We start with a nanobody of 118 residues, modelled against a GIY-YIG domain-containing protein from Actinomycetes.

Here is the target: MSGFLIEYNRKTGRSKIREFKGSGGPRLALVQRLKLEKGRHDSNIEYVSLNSDSLETIKKTHSRYFMVMAEAPTA

And here is the starting nanobody: EVQLVESGGGLVQPGGSLTLSCAASGFTVSSYNMAWYRQAPGKKRELVAGIYINDGTDYMDSVKGRFTISRDNAKNSVYLQMNSLRAEDTAVYYCAAADIFKTGRQYWGQGTLVTVSS

In silico complex, binder last:
């Protein structure tokens, strides 16, 4: 189980994705999401934290975030 | 080889309608995320509508209720039905495809011009 943090630009369809591995990963992804949302000034930017065993599952359930992708960073 | 060919652009009066088509080859349209982007003169390219592998759709706020993206798997094509067209919809429209499971690569057509003018 990993935490995934997605930064999505609604205007460009571009995403940046970070993976937080390990049993604490889901909590770290959530904490980082809340921190980024607090500092956000661009209303086109959307932050999402998700818990999943794999990025492939997220691609199936949340396909919209993968129109213009960067590879997920490994934590 | 992935190829995307847009068609259906043209000159139309405000309030009019056009249907854009995107014929795909080299992949199956149901296996990629598909989208329409547009670029107006002097502006950056922007996402207009997307149709995704999970069959979800999204639209930019200014086109909701006026534009419809759809997919025809038998013709391996994606469409953008544009109704109630406005001057601000004038742009070159690009079909885009993303291979989200294998390569992560994004592919683009050459674009089709839509001009909305009285």
């Amino acid at each position: 189980m990993s935490g995934f943090l997605i930064e999505y630009n609604r205007k460009t369809g571009r995403s940046k994705i970070r993976e937080f591995k390990g049993s604490g990963g889901p909590r770290l992804a959530l904490v980082q999401r809340l921190k980024l949302e607090k500092g956000r000034h661009d209303s086109n930017i959307e932050y999402v934290s998700l818990n999943s065993d794999s990025l492939e599952t997220i691609k199936k359930t949340h396909s919209r975030y993968f129109m213009v992708m960067a590879e997920a960073p490994t934590a | 080889e992935v190829q995307l060919v847009e068609s259906g652009g043209g000159l139309v009066q405000p309030g009019g309608s056009l249907t854009l088509s995107c014929a795909a080859s080299g992949f199956t349209v149901s296996s990629y995320n598909m989208a329409w982007y547009r670029q107006a003169p002097g502006k950056k390219r922007e996402l207009v509508a997307g149709i995704y592998i999970n069959d979800g759709t999204d639209y930019m706020d200014s086109v909701k209720g006026r534009f419809t993206i759809s997919r025809d798997n038998a013709k391996n094509s994606v469409y953008l039905q544009m109704n109630s067209l406005r001057a601000e919809d004038t742009a070159v429209y690009y079909c885009a495809a993303a291979d989200i499971f294998k390569t992560g690569r994004q592919y683009w057509g050459q674009g089709t011009l839509v001009t909305v003018s009285s």

Every structure and every effect on binding here is computed, and none is measured. Residues are numbered sequentially along each chain, without an antibody numbering scheme.

The nanobody uses its three binding loops and part of its framework. In CDR1, Asn33 hydrogen-bonds to the backbone of target Ser63. In CDR2, Tyr52 rests on target Ser63 and Arg64, and Asp58 forms a salt bridge with that arginine. CDR3 reaches from a helix bearing target Glu56, Lys59 and Lys60 to a loop bearing target Phe66, Met67 and Val68. Framework Tyr37 and Leu47 hydrogen-bond to the backbone of target Thr12 and Lys11, respectively.

All mutations are in the nanobody. Each mutant is made from, and compared with, the best design so far, which we call the reference.

## Asn33 to Gly

We begin by removing the side chain of Asn33, which bonds to the backbone of target Ser63. This is predicted to weaken binding greatly, and the nanobody can no longer be placed with confidence. Glycine has no amide to offer, so we have probably lost an anchoring hydrogen bond.

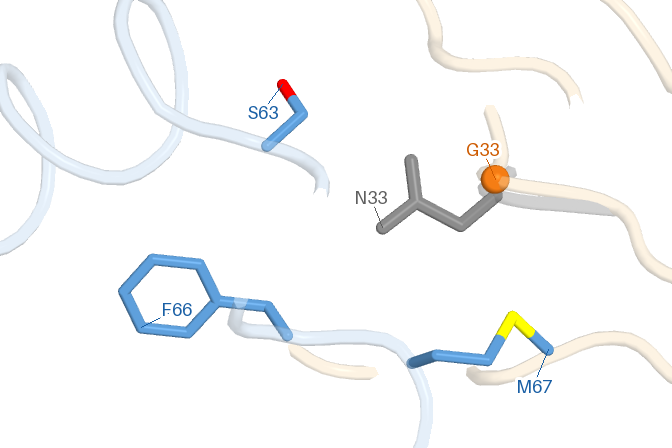
Asn33 to Gly, laid onto the reference pose, with the old side chain in gray, the new residue in orange and target Ser63, Phe66 and Met67 in blue. Only one of the repeated predictions is pictured each time, with dashes for its possible hydrogen bonds; the text counts only contacts that most of the models share.

## Tyr52 to Asp and Phe101 to Asp

Here two aromatic residues become aspartates. Tyr52 lies against target Ser63 and Arg64, and Phe101 against target Glu56, Lys59 and Lys60. Predicted binding weakens, and no reliable pose emerges. Short acids may be poor substitutes for broad rings, even near positive charges, but we cannot divide the blame between the mutations.

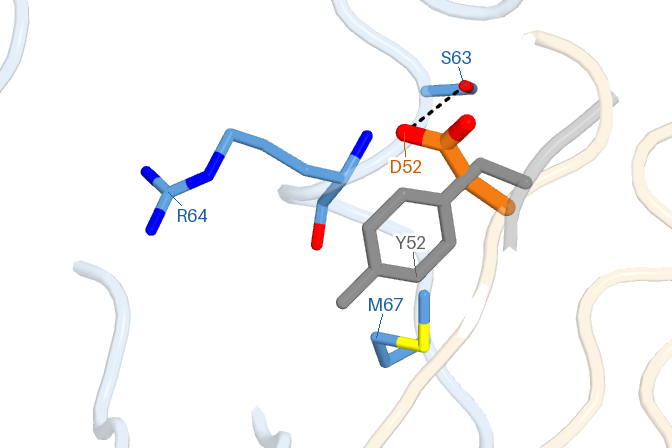
Tyr52 to Asp, with target Ser63, Arg64 and Met67.

## Asn33 to Met

Now Asn33, the partner of the target's Ser63 backbone, becomes a longer, flexible methionine. The prediction is for much weaker binding, with the pose left uncertain. Methionine supplies hydrophobic surface, which apparently cannot stand in for a compact polar group.

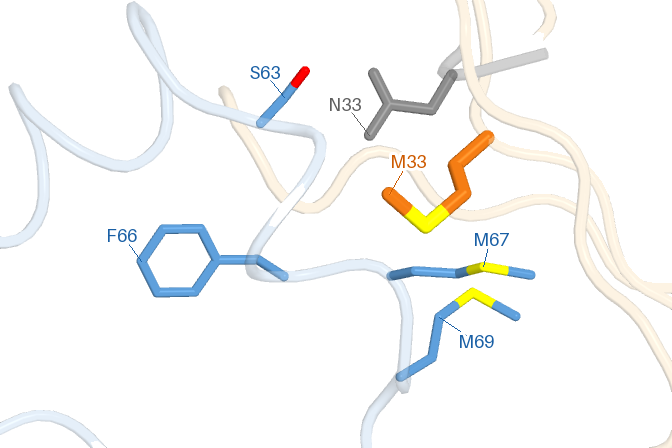
Asn33 to Met, beside target Ser63, Phe66, Met67 and Met69.

## Asn54 to Gly

Asn54 in CDR2 only grazes target Lys60, Thr61 and Ser63. Changing it to glycine leaves predicted binding about the same, so the reference stands. Gly54 makes no steady contact, while nanobody Ile53 gains a backbone hydrogen bond to target Ser63 and Ile100 settles against that serine. There was probably little to lose.

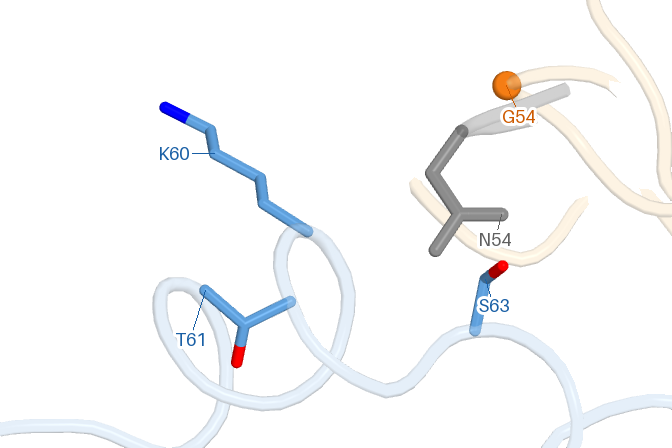
Asn54 to Gly, near target Lys60, Thr61 and Ser63.

## Gly104 to Asn

In CDR3, we put asparagine in place of Gly104, which just brushes target Met69. The mutation is predicted to strengthen binding, and this mutant becomes the reference. Asn104 hydrogen-bonds to target Lys59 and leans on Met69. That added reach plausibly helps in this background, though we cannot say which contact matters.

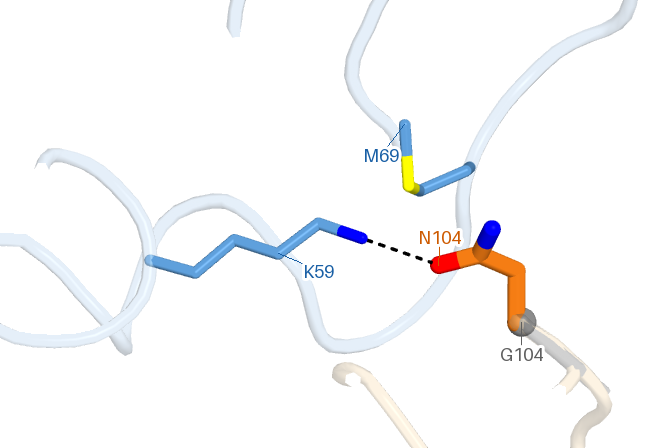
Gly104 to Asn, with target Lys59 and Met69.

## Phe101 to Tyr

Phe101 now rests on target Lys59 and Lys60, and tyrosine adds just a hydroxyl to its ring. Binding is predicted to weaken. Tyr101 contacts target Glu56 and Lys59, but not Lys60. Perhaps the polar tip shifts the ring from a better fit along the lysines' hydrocarbon stems.

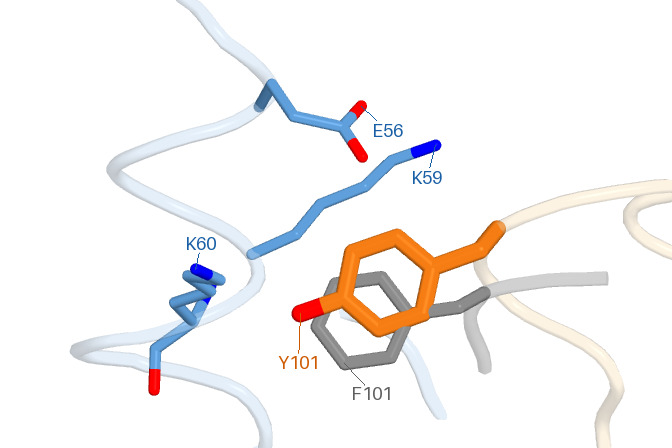
Phe101 to Tyr, beside target Glu56, Lys59 and Lys60.

## Asn104 to Met

What happens if Asn104, bonded to target Lys59 and touching Met69, becomes methionine? Predicted binding hardly moves, and we keep the asparagine. Met104 lies against both target residues without the hydrogen bond, which suggests that this particular bond is dispensable.

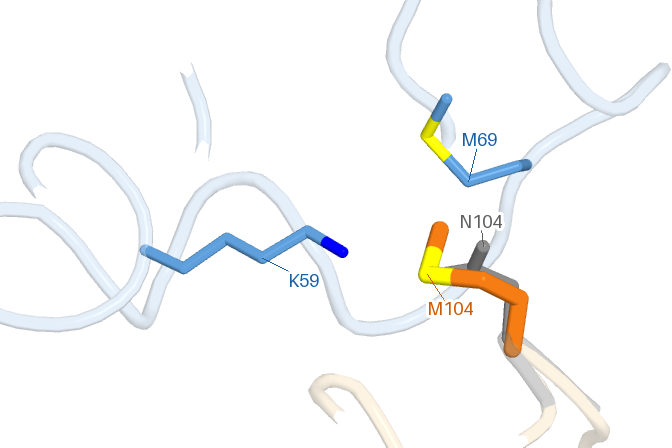
Asn104 to Met, with target Lys59 and Met69.

## Tyr52 to Lys

Next, lysine replaces Tyr52, which sits against target Arg64 in the reference. We see a large drop in predicted binding, and the pose becomes unreliable. The likely trouble is that we remove a flat packing surface and also bring a positive charge close to the arginine.

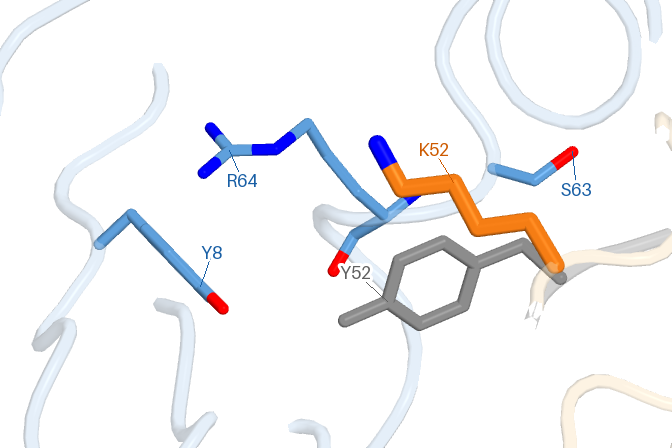
Tyr52 to Lys, laid onto the reference pose, with target Tyr8, Ser63 and Arg64.

## Asn33 to Phe

This mutant puts a phenylalanine ring where Asn33 meets the backbone of target Ser63. It is predicted to weaken binding sharply, and it has no dependable placement. The ring cannot reproduce the hydrogen bond, and may crowd the site as well.

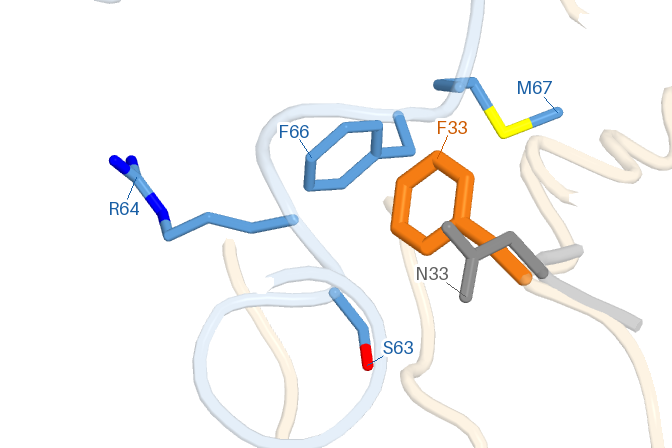
Asn33 to Phe, laid onto the reference pose, with target Ser63, Arg64, Phe66 and Met67.

## Ala98 to Met

Ala98 in CDR3 touches target Met67, and we lengthen it to methionine. Predicted binding falls steeply. Yet Met98 reaches both target Met67 and Met69, and nanobody Tyr52 also picks up Met67. The contacts alone don't explain the loss; one possibility is that the extra bulk strains the surrounding fit.

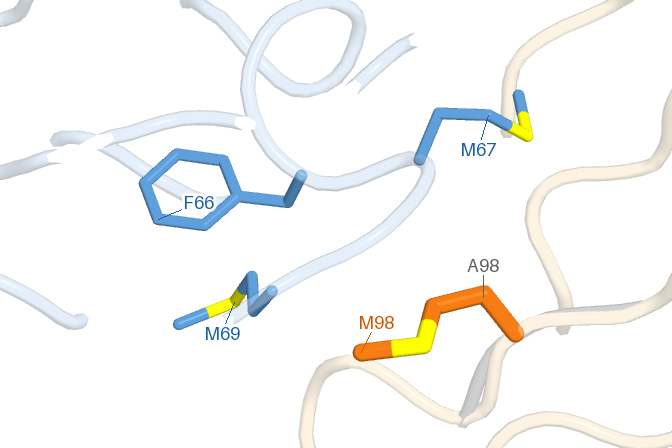
Ala98 to Met, near target Phe66, Met67 and Met69.

## Asn33 to Gly, with Asn104 present

We repeat Asn33 to Gly in the current reference, where Asn33 still bonds to the backbone of target Ser63. Again binding is predicted to be far weaker, with no trustworthy pose. The gain in CDR3 apparently cannot cover for this loss in CDR1.

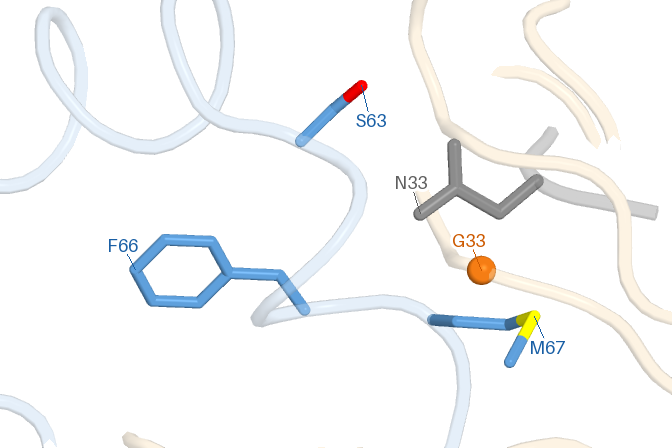
Asn33 to Gly, with target Ser63, Phe66 and Met67.

## Ser30 to Thr and Gln106 to Leu

Ser30, which has no steady target contact, becomes threonine, while Gln106, which touches target Val68, becomes leucine. Together they are predicted to strengthen binding, and both enter the reference.

Thr30 still has no steady partner, Leu106 stays on target Val68, and nanobody Tyr52 and Asn54 gain contact with target Ser63. Leucine against valine is an appealing hydrophobic match, but neither mutation is tested alone, so the credit belongs to the pair.

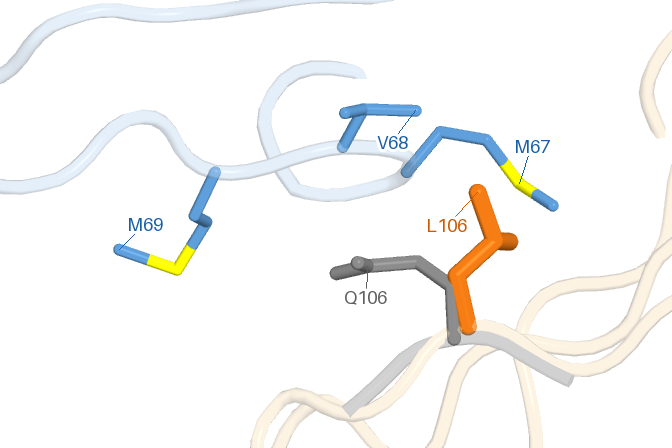
Gln106 to Leu, beside target Met67, Val68 and Met69.

## Ile100 to Asp and Asn104 to Glu

Now CDR3 receives two acids. Aspartate replaces Ile100, which touches target Phe66 and makes a backbone hydrogen bond to target Lys59. Glutamate replaces Asn104, which bonds to the same lysine. The pair is predicted to weaken binding severely, leaving the pose unresolved. A charge against a hydrophobic ring could be costly, although the glutamate may contribute too.

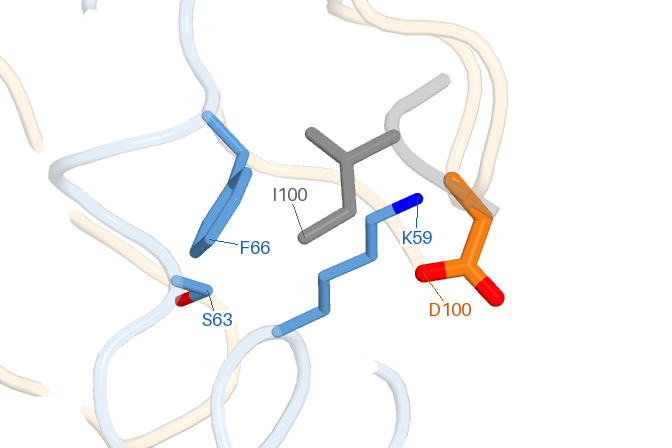
Ile100 to Asp, with target Lys59, Ser63 and Phe66.

## Ile100 to Lys

This time Ile100 alone changes, putting lysine at the position that meets target Lys59 and Phe66. Modelled binding weakens. Lys100 finds no steady partner, nanobody Phe101 loses target Glu56 and Lys59, and nanobody Tyr37 loses target Met67. New hydrogen bonds join nanobody Asn33 to target Phe66 and nanobody Thr103 to target Met69, but seem not to compensate. The hydrophobic isoleucine probably helps seat the whole loop.

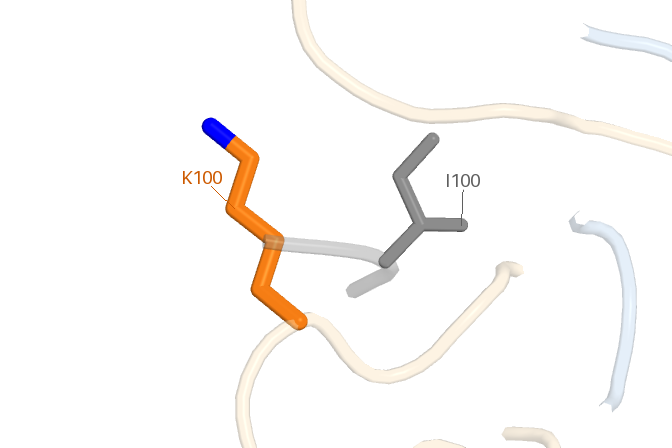
Ile100 to Lys, with the reference nanobody laid onto the new pose and no target residue near enough to draw.

## Ile53 to Thr

Back in CDR2, Ile53 makes glancing contact with target Ser63 and becomes threonine. Predicted binding is essentially unchanged, so isoleucine stays. Thr53 hydrogen-bonds to that serine and nanobody Ile100 gains contact with it, while nanobody Phe101 loses target Glu56. These changes may simply offset each other.

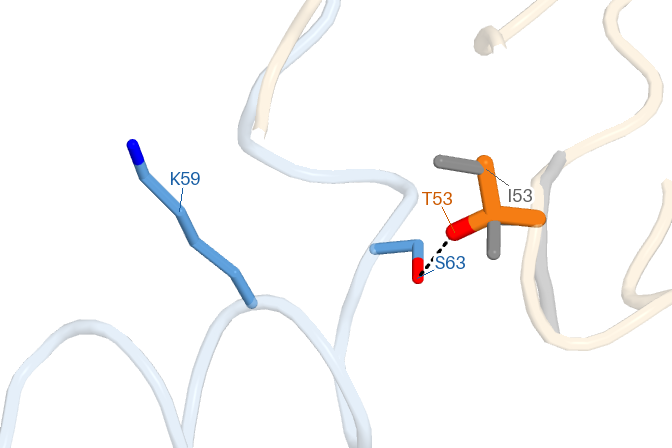
Ile53 to Thr, near target Lys59 and Ser63.

## Ala98 to Thr

We return to Ala98, against target Met67, and substitute threonine. Stronger binding is predicted, and we carry the mutation forward. Thr98 keeps the packing and adds a hydrogen bond to that methionine's backbone. Threonine seems small enough to fit while offering a hydroxyl where the target's main chain can use it.

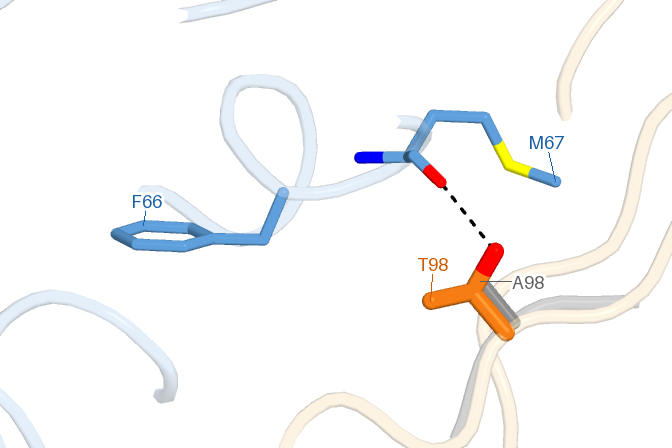
Ala98 to Thr, with target Phe66 and Met67.

## Asn104 to Gly

Here we restore the original glycine in place of Asn104, which bonds to target Lys59 and rests on Met69. There is no appreciable change in predicted binding, and the reference keeps Asn104. Gly104 only skims target Met69, so the contacts don't account for this tolerance. Perhaps the mutations adopted since have made the asparagine less important.

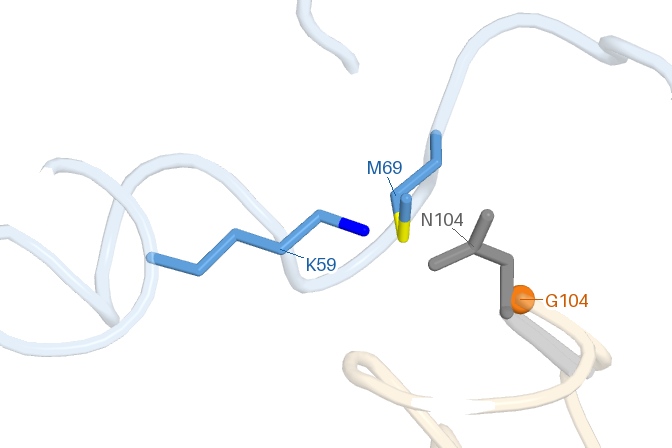
Asn104 to Gly, beside target Lys59 and Met69.

## Thr98 to Ile

Thr98 touches target Met67 and bonds to its backbone. We change it to isoleucine, similarly branched but larger and nonpolar. This is predicted to weaken binding greatly.

Ile98 still touches target Met67, without the hydrogen bond, and nanobody Asn54 loses its hold on target Thr61 and Ser63. Nanobody Asn33 gains a bond to the backbone of target Phe66, and nanobody Asp61 a salt bridge with target Arg10. As with methionine here, extra bulk may displace the interface, this time also at the cost of the hydroxyl.

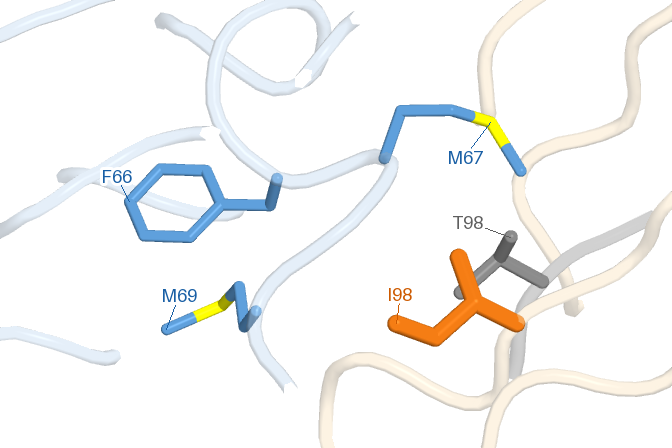
Thr98 to Ile, with target Phe66, Met67 and Met69.

## What this target wants

The best design overall carries Ser30 to Thr, Ala98 to Thr, Gly104 to Asn and Gln106 to Leu. It is predicted to bind far more strongly than the start, with a confidently modelled interface.

Here is its sequence: EVQLVESGGGLVQPGGSLTLSCAASGFTVTSYNMAWYRQAPGKKRELVAGIYINDGTDYMDSVKGRFTISRDNAKNSVYLQMNSLRAEDTAVYYCAATDIFKTNRLYWGQGTLVTVSS

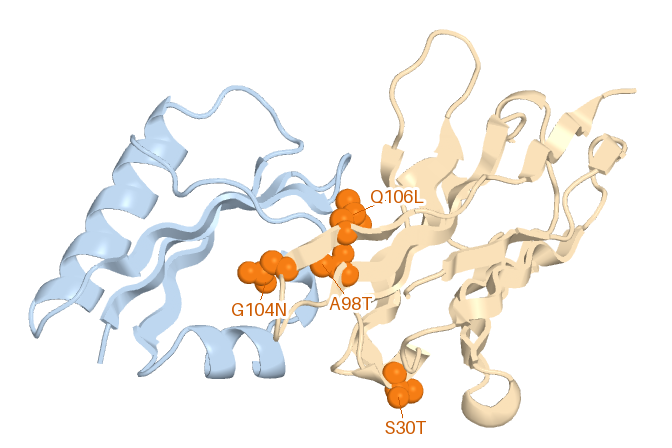
The whole final complex, with the target in pale blue, the nanobody in pale orange and the side chains that differ from the start as orange spheres.

The predictions favor compact polar side chains where the nanobody meets the target's backbone: Asn33 at target Ser63, and Thr98 at target Met67. Around them, they favor aromatic or hydrophobic surfaces, with Tyr52 on target Arg64, Ile100 on target Phe66 and Phe101 along the target's helix. Leu106 on target Val68 fits that pattern, though its support comes only together with Thr30. The nanobody's framework hydrogen bonds and Asp58 salt bridge persist but are untested, while positions 53, 54 and 104 show some freedom.

The predictions argue against glycine or large hydrophobic residues at 33, bulky residues at 98, charges in place of the packing side chains, and even an added hydroxyl at 101. Extra contacts alone do not ensure stronger predicted binding. What this target appears to want is well-sized hydrogen-bonding groups along its backbone, with the packing around them kept intact.